# Reading the interface of a minibinder for a Lokiarchaeota GTP-binding protein

Target, a GTP-binding protein from Candidatus Lokiarchaeota archaeon (possibly one domain): MKPEPKKILMLGLDNAGKTSITLTFKKKKNLLSYLSLKPTRKMNIEKFSTPQGDISIFDFGGQLKFRENTLKNFSKHLAGVKKIIYVIDIQARDRYDETIKYFSRIMEFIEKEPESIDISIFLHKYDPYITSIKEFENIDEIINKELVLKIKKIIPSRINYDIFKTCIFASFKKVSL

Starting binder, 65 residues: DFLDYDEFWKEFQKKAKEAIKKFKKELENQDEEGREKVIRELRKYLRKLGREIMVYLLLYIIRSL

Backbone model:
Amino acid sequence: MKPEPKKILMLGLDNAGKTSITLTFKKKKNLLSYLSLKPTRKMNIEKFSTPQGDISIFDFGGQLKFRENTLKNFSKHLAGVKKIIYVIDIQARDRYDETIKYFSRIMEFIEKEPESIDISIFLHKYDPYITSIKEFENIDEIINKELVLKIKKIIPSRINYDIFKTCIFASFKKVSL
Amino acid sequence: DFLDYDEFWKEFQKKAKEAIKKFKKELENQDEEGREKVIRELRKYLRKLGREIMVYLLLYIIRSL
């Protein structure tokens, strides 16, 4: 009898790159598929086989109306969850306050959960040479002050977490919206 | 088996920077149509690298679940 797939939630604002990340895991992805990606509306479930066993990733839509729907029954979505991946587009500096507010609301539910859920933060779209772009020359200091330090205060102290810089080059020139 | 994502991330950045440097040098020898082809190949290579590191990260973060 197979073990039940380990459940992971993928959360973040719209255009953070959640769906592009999920599609990269499906091994059929290429550049053209990223250019034609549709916004995730409500929720999609993607299942993967790995050497460590099967996993299920629940990719929730990040547009405002879908975020409110996600939170309406969030305790129900948390059933059986082992990990939350929260994705932040670090290049969207005008949305840092918005993503911190959404993350904080999610953590209010996590704090009430009797079982521990691990958290991975993806500081996404951290492209090579990003600091060579004048707009982003101080990006490391900005993400530390505006995101990392705030995230560390928001996550309940009993919860294990990691923070990663990531990129997949899926959205050159932001054409995929 | 998974040593450290930070070490793998540093190697990825090194490979990406080296590829960009090589392709910039190749661009100097091309007309407009050749330049577009070279840029297209660079983007393809960088996306391949990005896919590899993202798969590695997924495997890294689920190793303890």

The site included a hydrophobic surface formed by target I21, F25, F122 and F164, plus the loops carrying P128, Y129 and C167 through F172. Binder helix 1 lay against target F164 and those loops, while helix 2 ran from target F172 across the hydrophobic surface. All structures and binding outcomes here were computed predictions, with nothing measured. Each candidate was built on, and compared with, the best design so far, called the reference.

## 1. F2Y, K17E, I53L and I61V

Binder F2 and I53 grazed the target, K17 lay against target Y129, and I61 met target K83, I85, F122 and F164. With these substitutions introduced, predicted binding stayed about the same. E17 added a backbone hydrogen bond with target Y129, and V61 traded target I85 for S120. The smaller valine apparently preserved enough packing.

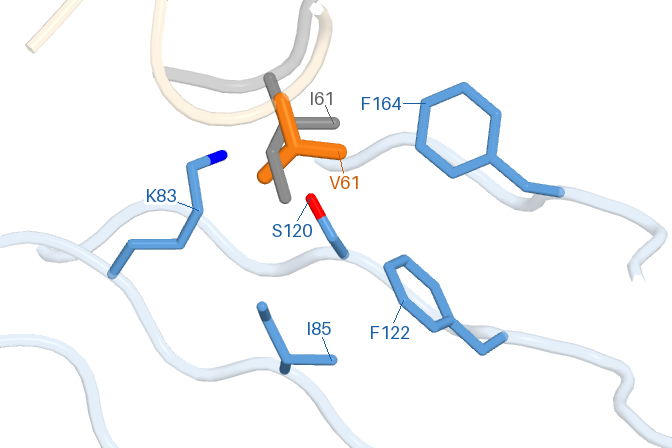
Binder I61V by target K83, I85, F122 and F164, with the old side chain gray, the new one orange and target residues blue. Each close-up shows one of several predicted models, with close polar atoms joined by dashes; only those that persist from model to model count as bonds in the text.

## 2. F12H, R43K, R51V and L58F

Consider what these replaced: F12 touched target P128, C167 and F169, R43 target F172, R51 target T24, and L58 target F25 and I55. The set badly hurt predicted binding, leaving no reliable pose. A more polar residue at 12 or crowding at 58 could have contributed.

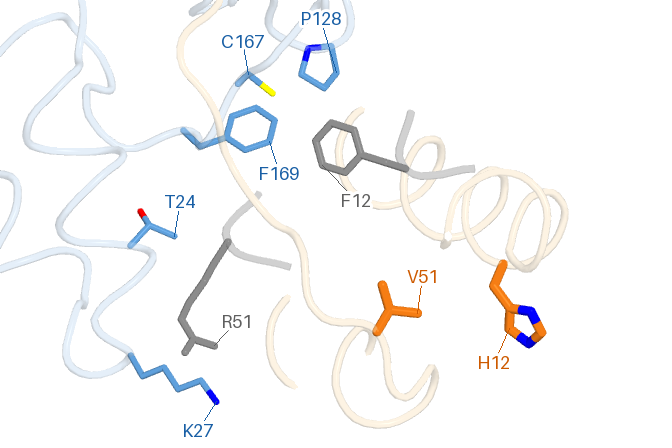
Binder R51V and F12H, laid onto the earlier pose, near target T24, P128 and F169.

## 3. A16S, K17N, G50A and R51E

Binder A16, K17 and R51 touched target P128, Y129 and T24 respectively, while G50 skimmed target C167 and I168. In simulations, this candidate bound about as favorably as the reference. A50 settled against that pair and E51 formed a salt bridge with target K27, but lost packing at binder M54 and L58 may have offset this.

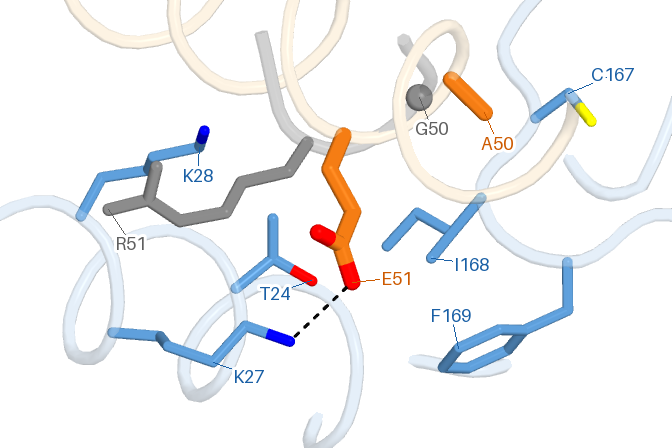
Binder R51E and G50A near target T24, K27, C167 and I168.

## 4. Q13K, A16S, K17L and R47H

Binder Q13 grazed target Y126, A16 and K17 met target P128 and Y129, and R47 touched target L31, F169 and F172. Once these substitutions went in, predicted binding improved, and this became the reference. K13, S16 and L17 all contacted target P128, L17 also covered target Y129, and H47 met target I168 and F169. Better enclosure of the proline's nonpolar ring may have helped, though no substitution was isolated.

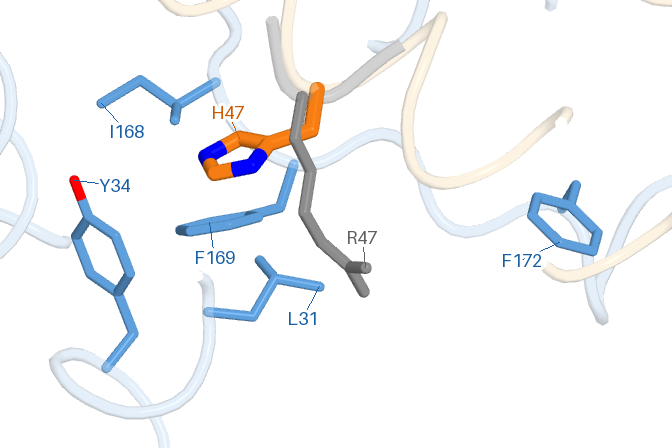
Binder R47H among target L31, Y34, I168, F169 and F172.

## 5. F2L, F12G, S16V and L57K

Here F2 brushed target Q52, F12 touched target P128 and C167, S16 shared that proline, and L57 rested on target F122 and F164. The combination severely hurt modelled binding, and no dependable pose emerged. Removing an aromatic ring and putting a charge against two phenylalanines were both plausible costs.

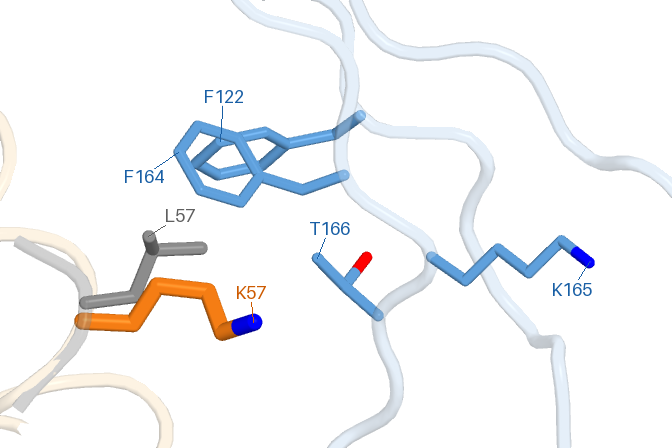
Binder L57K beside target F122 and F164.

## 6. F12L and L57E

Binder F12 covered target P128 and C167, and L57 covered target F122 and F164. The simulated variant bound far less favorably than the reference and could not be placed with confidence. Burying a carboxylate is usually costly, but leucine may also have been a poor stand-in for the ring at 12.

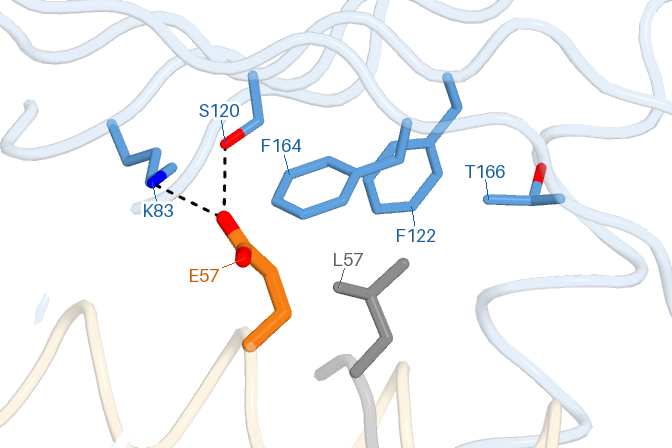
Binder L57E near target K83, F122 and F164.

## 7. Y5A, L27V, I61V and R63A

Binder Y5 lay on target F164 and hydrogen-bonded to the target's K165 backbone. L27 touched target L177, I61 target K83, F122 and F164, and R63 target Q52. When all four were shortened, predicted binding weakened sharply, with no trustworthy pose. Losing tyrosine's ring and hydrogen bond was one possible cause, inseparable here from the other changes.

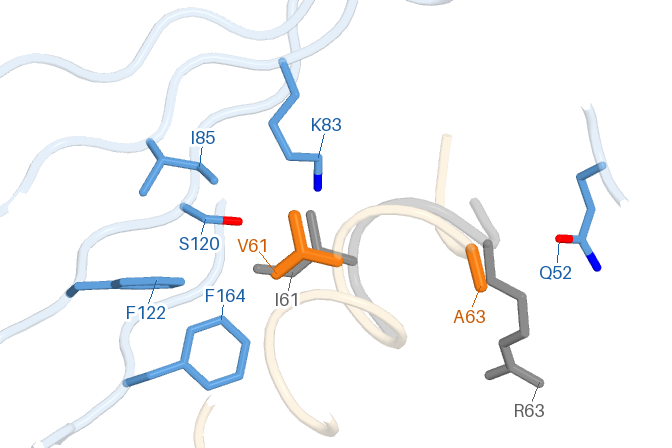
Binder I61V and R63A near target Q52, K83, F122 and F164.

## 8. L27A and L58M

Take L27, which touched target L177, and L58, which met target F25 and F122. Replacing them hardly changed predicted binding. A27 lost its contact, while M58 kept both rings and reached target I85. Flexible, nonpolar methionine seemed an adequate substitute for leucine.

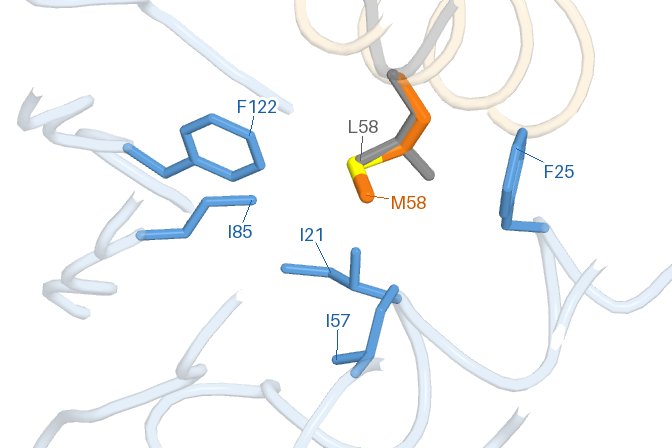
Binder L58M among target I21, F25, I85 and F122.

## 9. R43E and R51V

Binder R43 leaned on target F172, while R51 touched target T24 and hydrogen-bonded to the target's K27 backbone. In the modelled complex, the variant bound about as well as the reference. Both packing contacts survived, and E43 hydrogen-bonded to the target's F172 backbone, suggesting neither positive charge was essential.

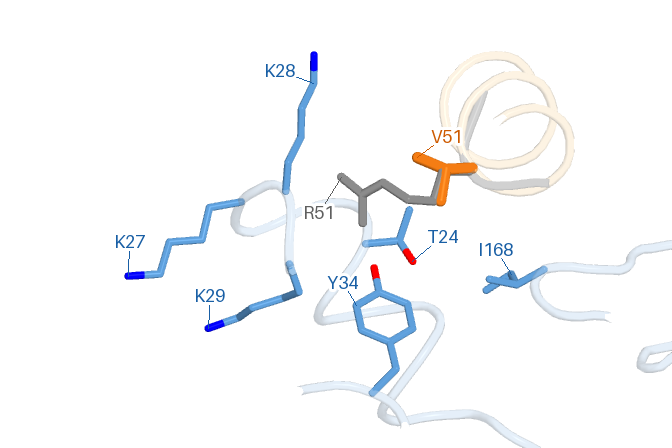
Binder R51V near target T24, K27 and Y34.

## 10. F12Q and L57F

Binder F12 sat against target P128 and C167, and L57 against target F122 and F164. With this pair introduced, predicted binding fell steeply and the pose became uncertain. Glutamine may have been too polar for the loop, or phenylalanine too bulky beside the target's rings.

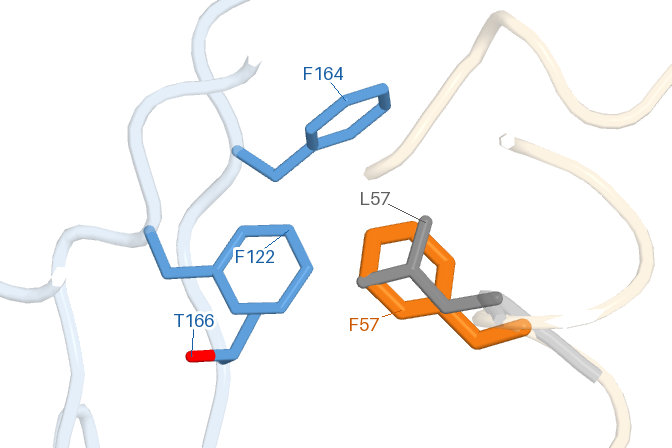
Binder L57F by target F122, F164 and T166.

## 11. H47R and L59N

Next, H47 contacted target I168 and F169, and L59 contacted target F25 and T50. These substitutions left expected binding essentially unchanged. R47 kept only target F169, and N59 just grazed target F25. Binder I62 picked up that ring, perhaps compensating.

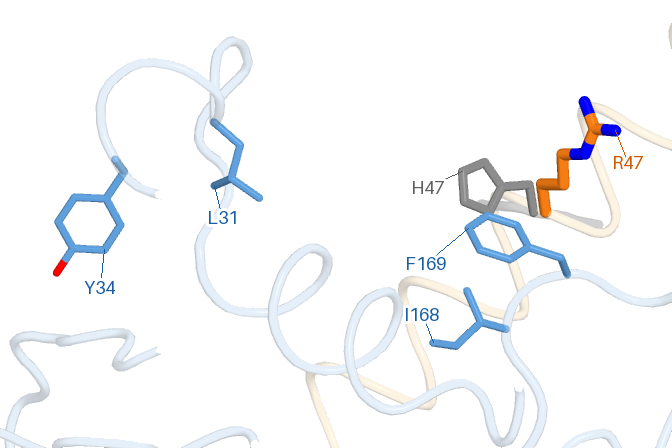
Binder H47R near target L31, Y34, I168 and F169.

## 12. L42I, L59M, Y60R and I61L

Binder L42 touched target F172, L59 target F25 and T50, Y60 target F164, and I61 target K83, F122 and F164. Simulated binding was roughly level with the reference. R60 made no lasting contact, but the three conservative replacements kept their aromatic partners, which probably sufficed.

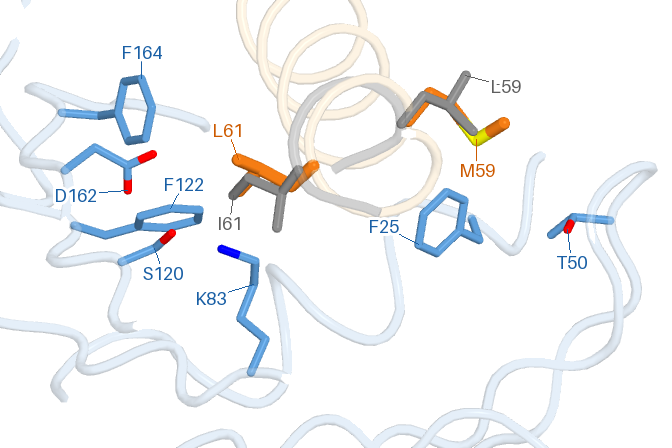
Binder I61L and L59M near target F25, T50, F122 and F164.

## 13. R43L and M54F

Binder R43 met target F172, while M54 nestled among target I21, T24, F122, T166 and I168. After these substitutions, predicted binding was far weaker, without a credible pose. A rigid ring may not have fitted where methionine could bend, although R43L was not tested separately.

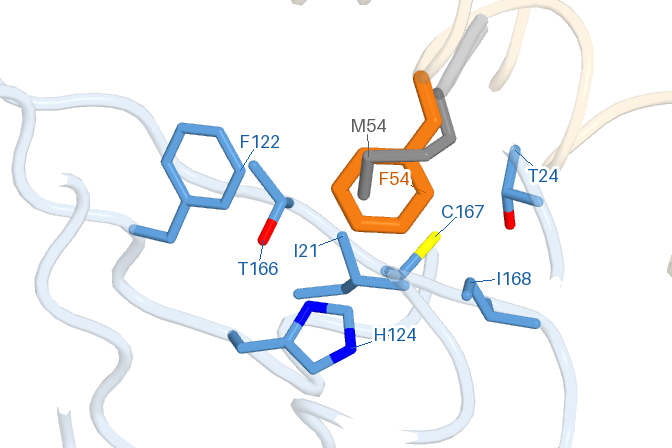
Binder M54F among target I21, T24, F122, T166 and I168.

## 14. Y5T and L42I

Now consider Y5, which engaged target F164 and the K165 backbone, and L42, which touched target F172. Changing them greatly hurt predicted binding. I42 and T5 kept their packing partners, but the hydrogen bond vanished and binder W9 lost target T166 and C167. Since candidate 12 had tolerated L42I, the shorter reach of threonine was a plausible, unproven explanation.

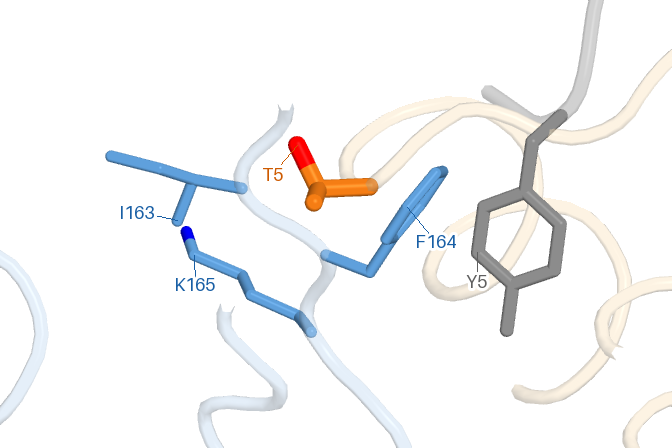
Binder Y5T near target I163, F164 and K165, with the old binder laid onto the new pose.

## 15. I39Y and G50Y

Binder I39 had no persistent contact, and G50 only skimmed target C167 and I168. In simulations, this candidate bound much less favorably than the reference. Y39 grazed target K173, and Y50 pressed against target C167, I168 and F169. The added contacts did not explain the drop, though tyrosine may have crowded the loop.

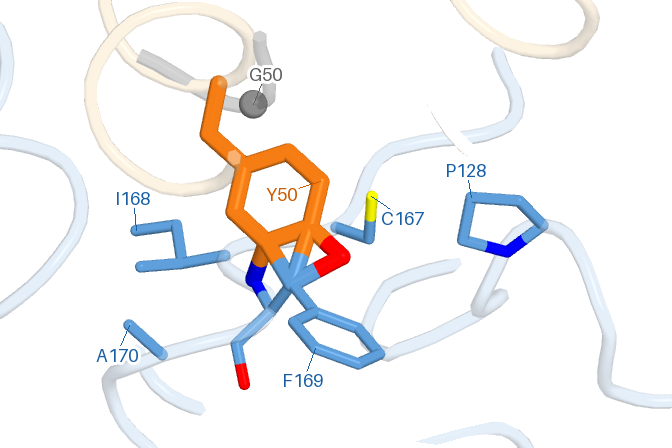
Binder G50Y by target C167, I168 and F169.

## 16. G50S and L59N

Binder G50 lay lightly against target C167 and I168, while L59 touched target F25 and T50. With both replaced, predicted binding improved, and this became the reference. S50 contacted target C167, I168 and F169, and both S50 and binder H47 hydrogen-bonded to the target's F169 backbone. N59 had no stable partner. A small hydroxyl side chain plausibly suited this close approach, but G50S was never tried alone.

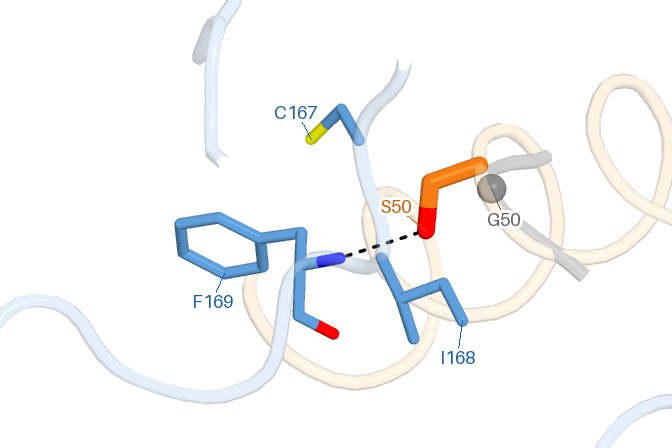
Binder G50S by target C167, I168 and F169.

## 17. L27F, R43Q, L46Y and L57G

In this set, L27 brushed target L177, R43 and L46 met target F169 and F172, and L57 met target F122 and F164. The substitutions hurt computed binding badly, leaving no convincing pose. Glycine could have removed packing and loosened the helix, or the hydroxyl at 46 could have suited its nonpolar surroundings poorly.

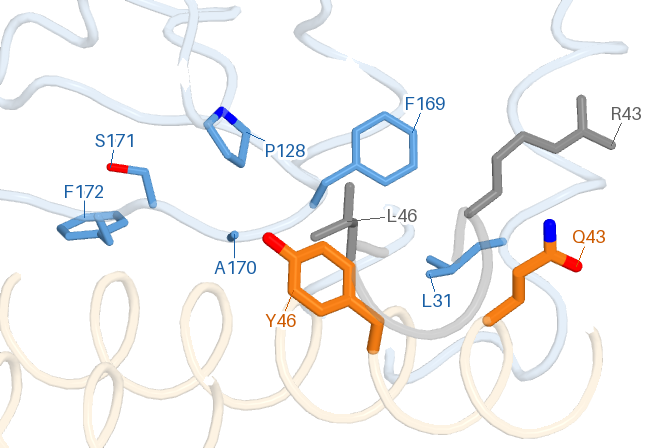
Binder L46Y and R43Q near target L31, F169 and F172.

## 18. Q30L and R43V

Binder Q30 sat in a loop without regular target contact, and R43 rested on target F169 and F172. The modelled variant bound about as favorably as the reference, which was kept. L30 remained unengaged, while V43 retained both rings and added target L31, again suggesting that position 43 needed no charge.

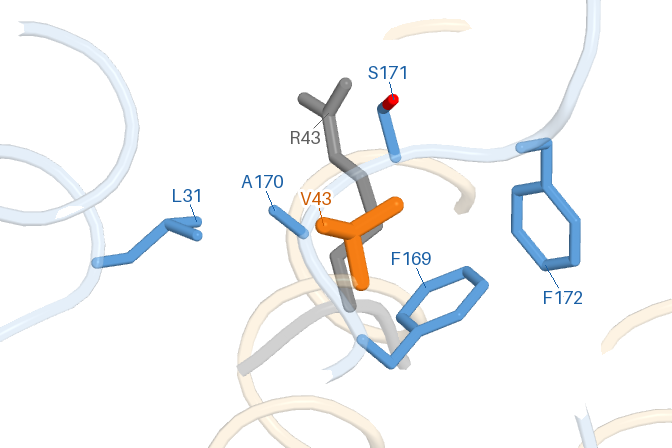
Binder R43V near target L31, F169 and F172.

## What the predictions favored

Candidate 16 was the best overall and was predicted to bind far better than the start. It carried Q13K, A16S, K17L, R47H, G50S and L59N.

Final binder: DFLDYDEFWKEFKKKSLEAIKKFKKELENQDEEGREKVIRELRKYLHKLSREIMVYLLNYIIRSL

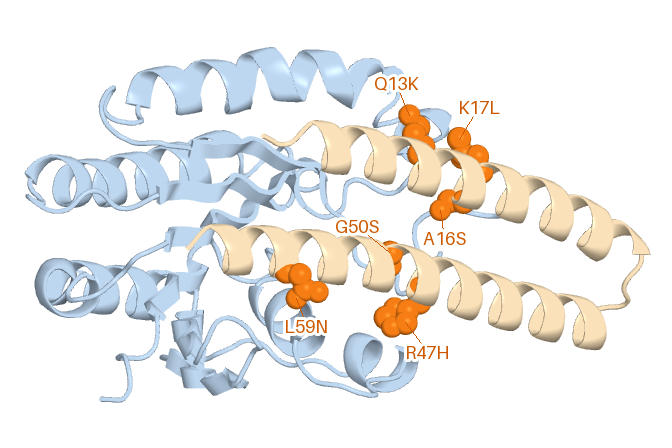
The final complex, with the target pale blue, the binder pale orange and side chains changed from the start as orange spheres.

On binder helix 1, the predictions favored keeping the aromatics: Y5 against target F164 and the K165 backbone, F12 against target P128 and C167, and W9, never varied, between them. Binder K13, S16 and L17 covered the target's P128 and Y129, and were favored as a group with H47.

On helix 2, they favored a small hydrogen-bonding serine at 50 beside the target's F169 backbone, flexible M54, and aliphatic L57 against target F122 and F164. Binder positions 58 and 61 accepted similar nonpolar side chains, while 43, 51 and 59 tolerated quite different chemistry.

The designs to avoid were those that shortened binder Y5, put large rings at 50 or 54, or replaced F12 or L57. Each of those changes came with other substitutions, and F12 and L57 often changed together, so their individual costs remained inferences.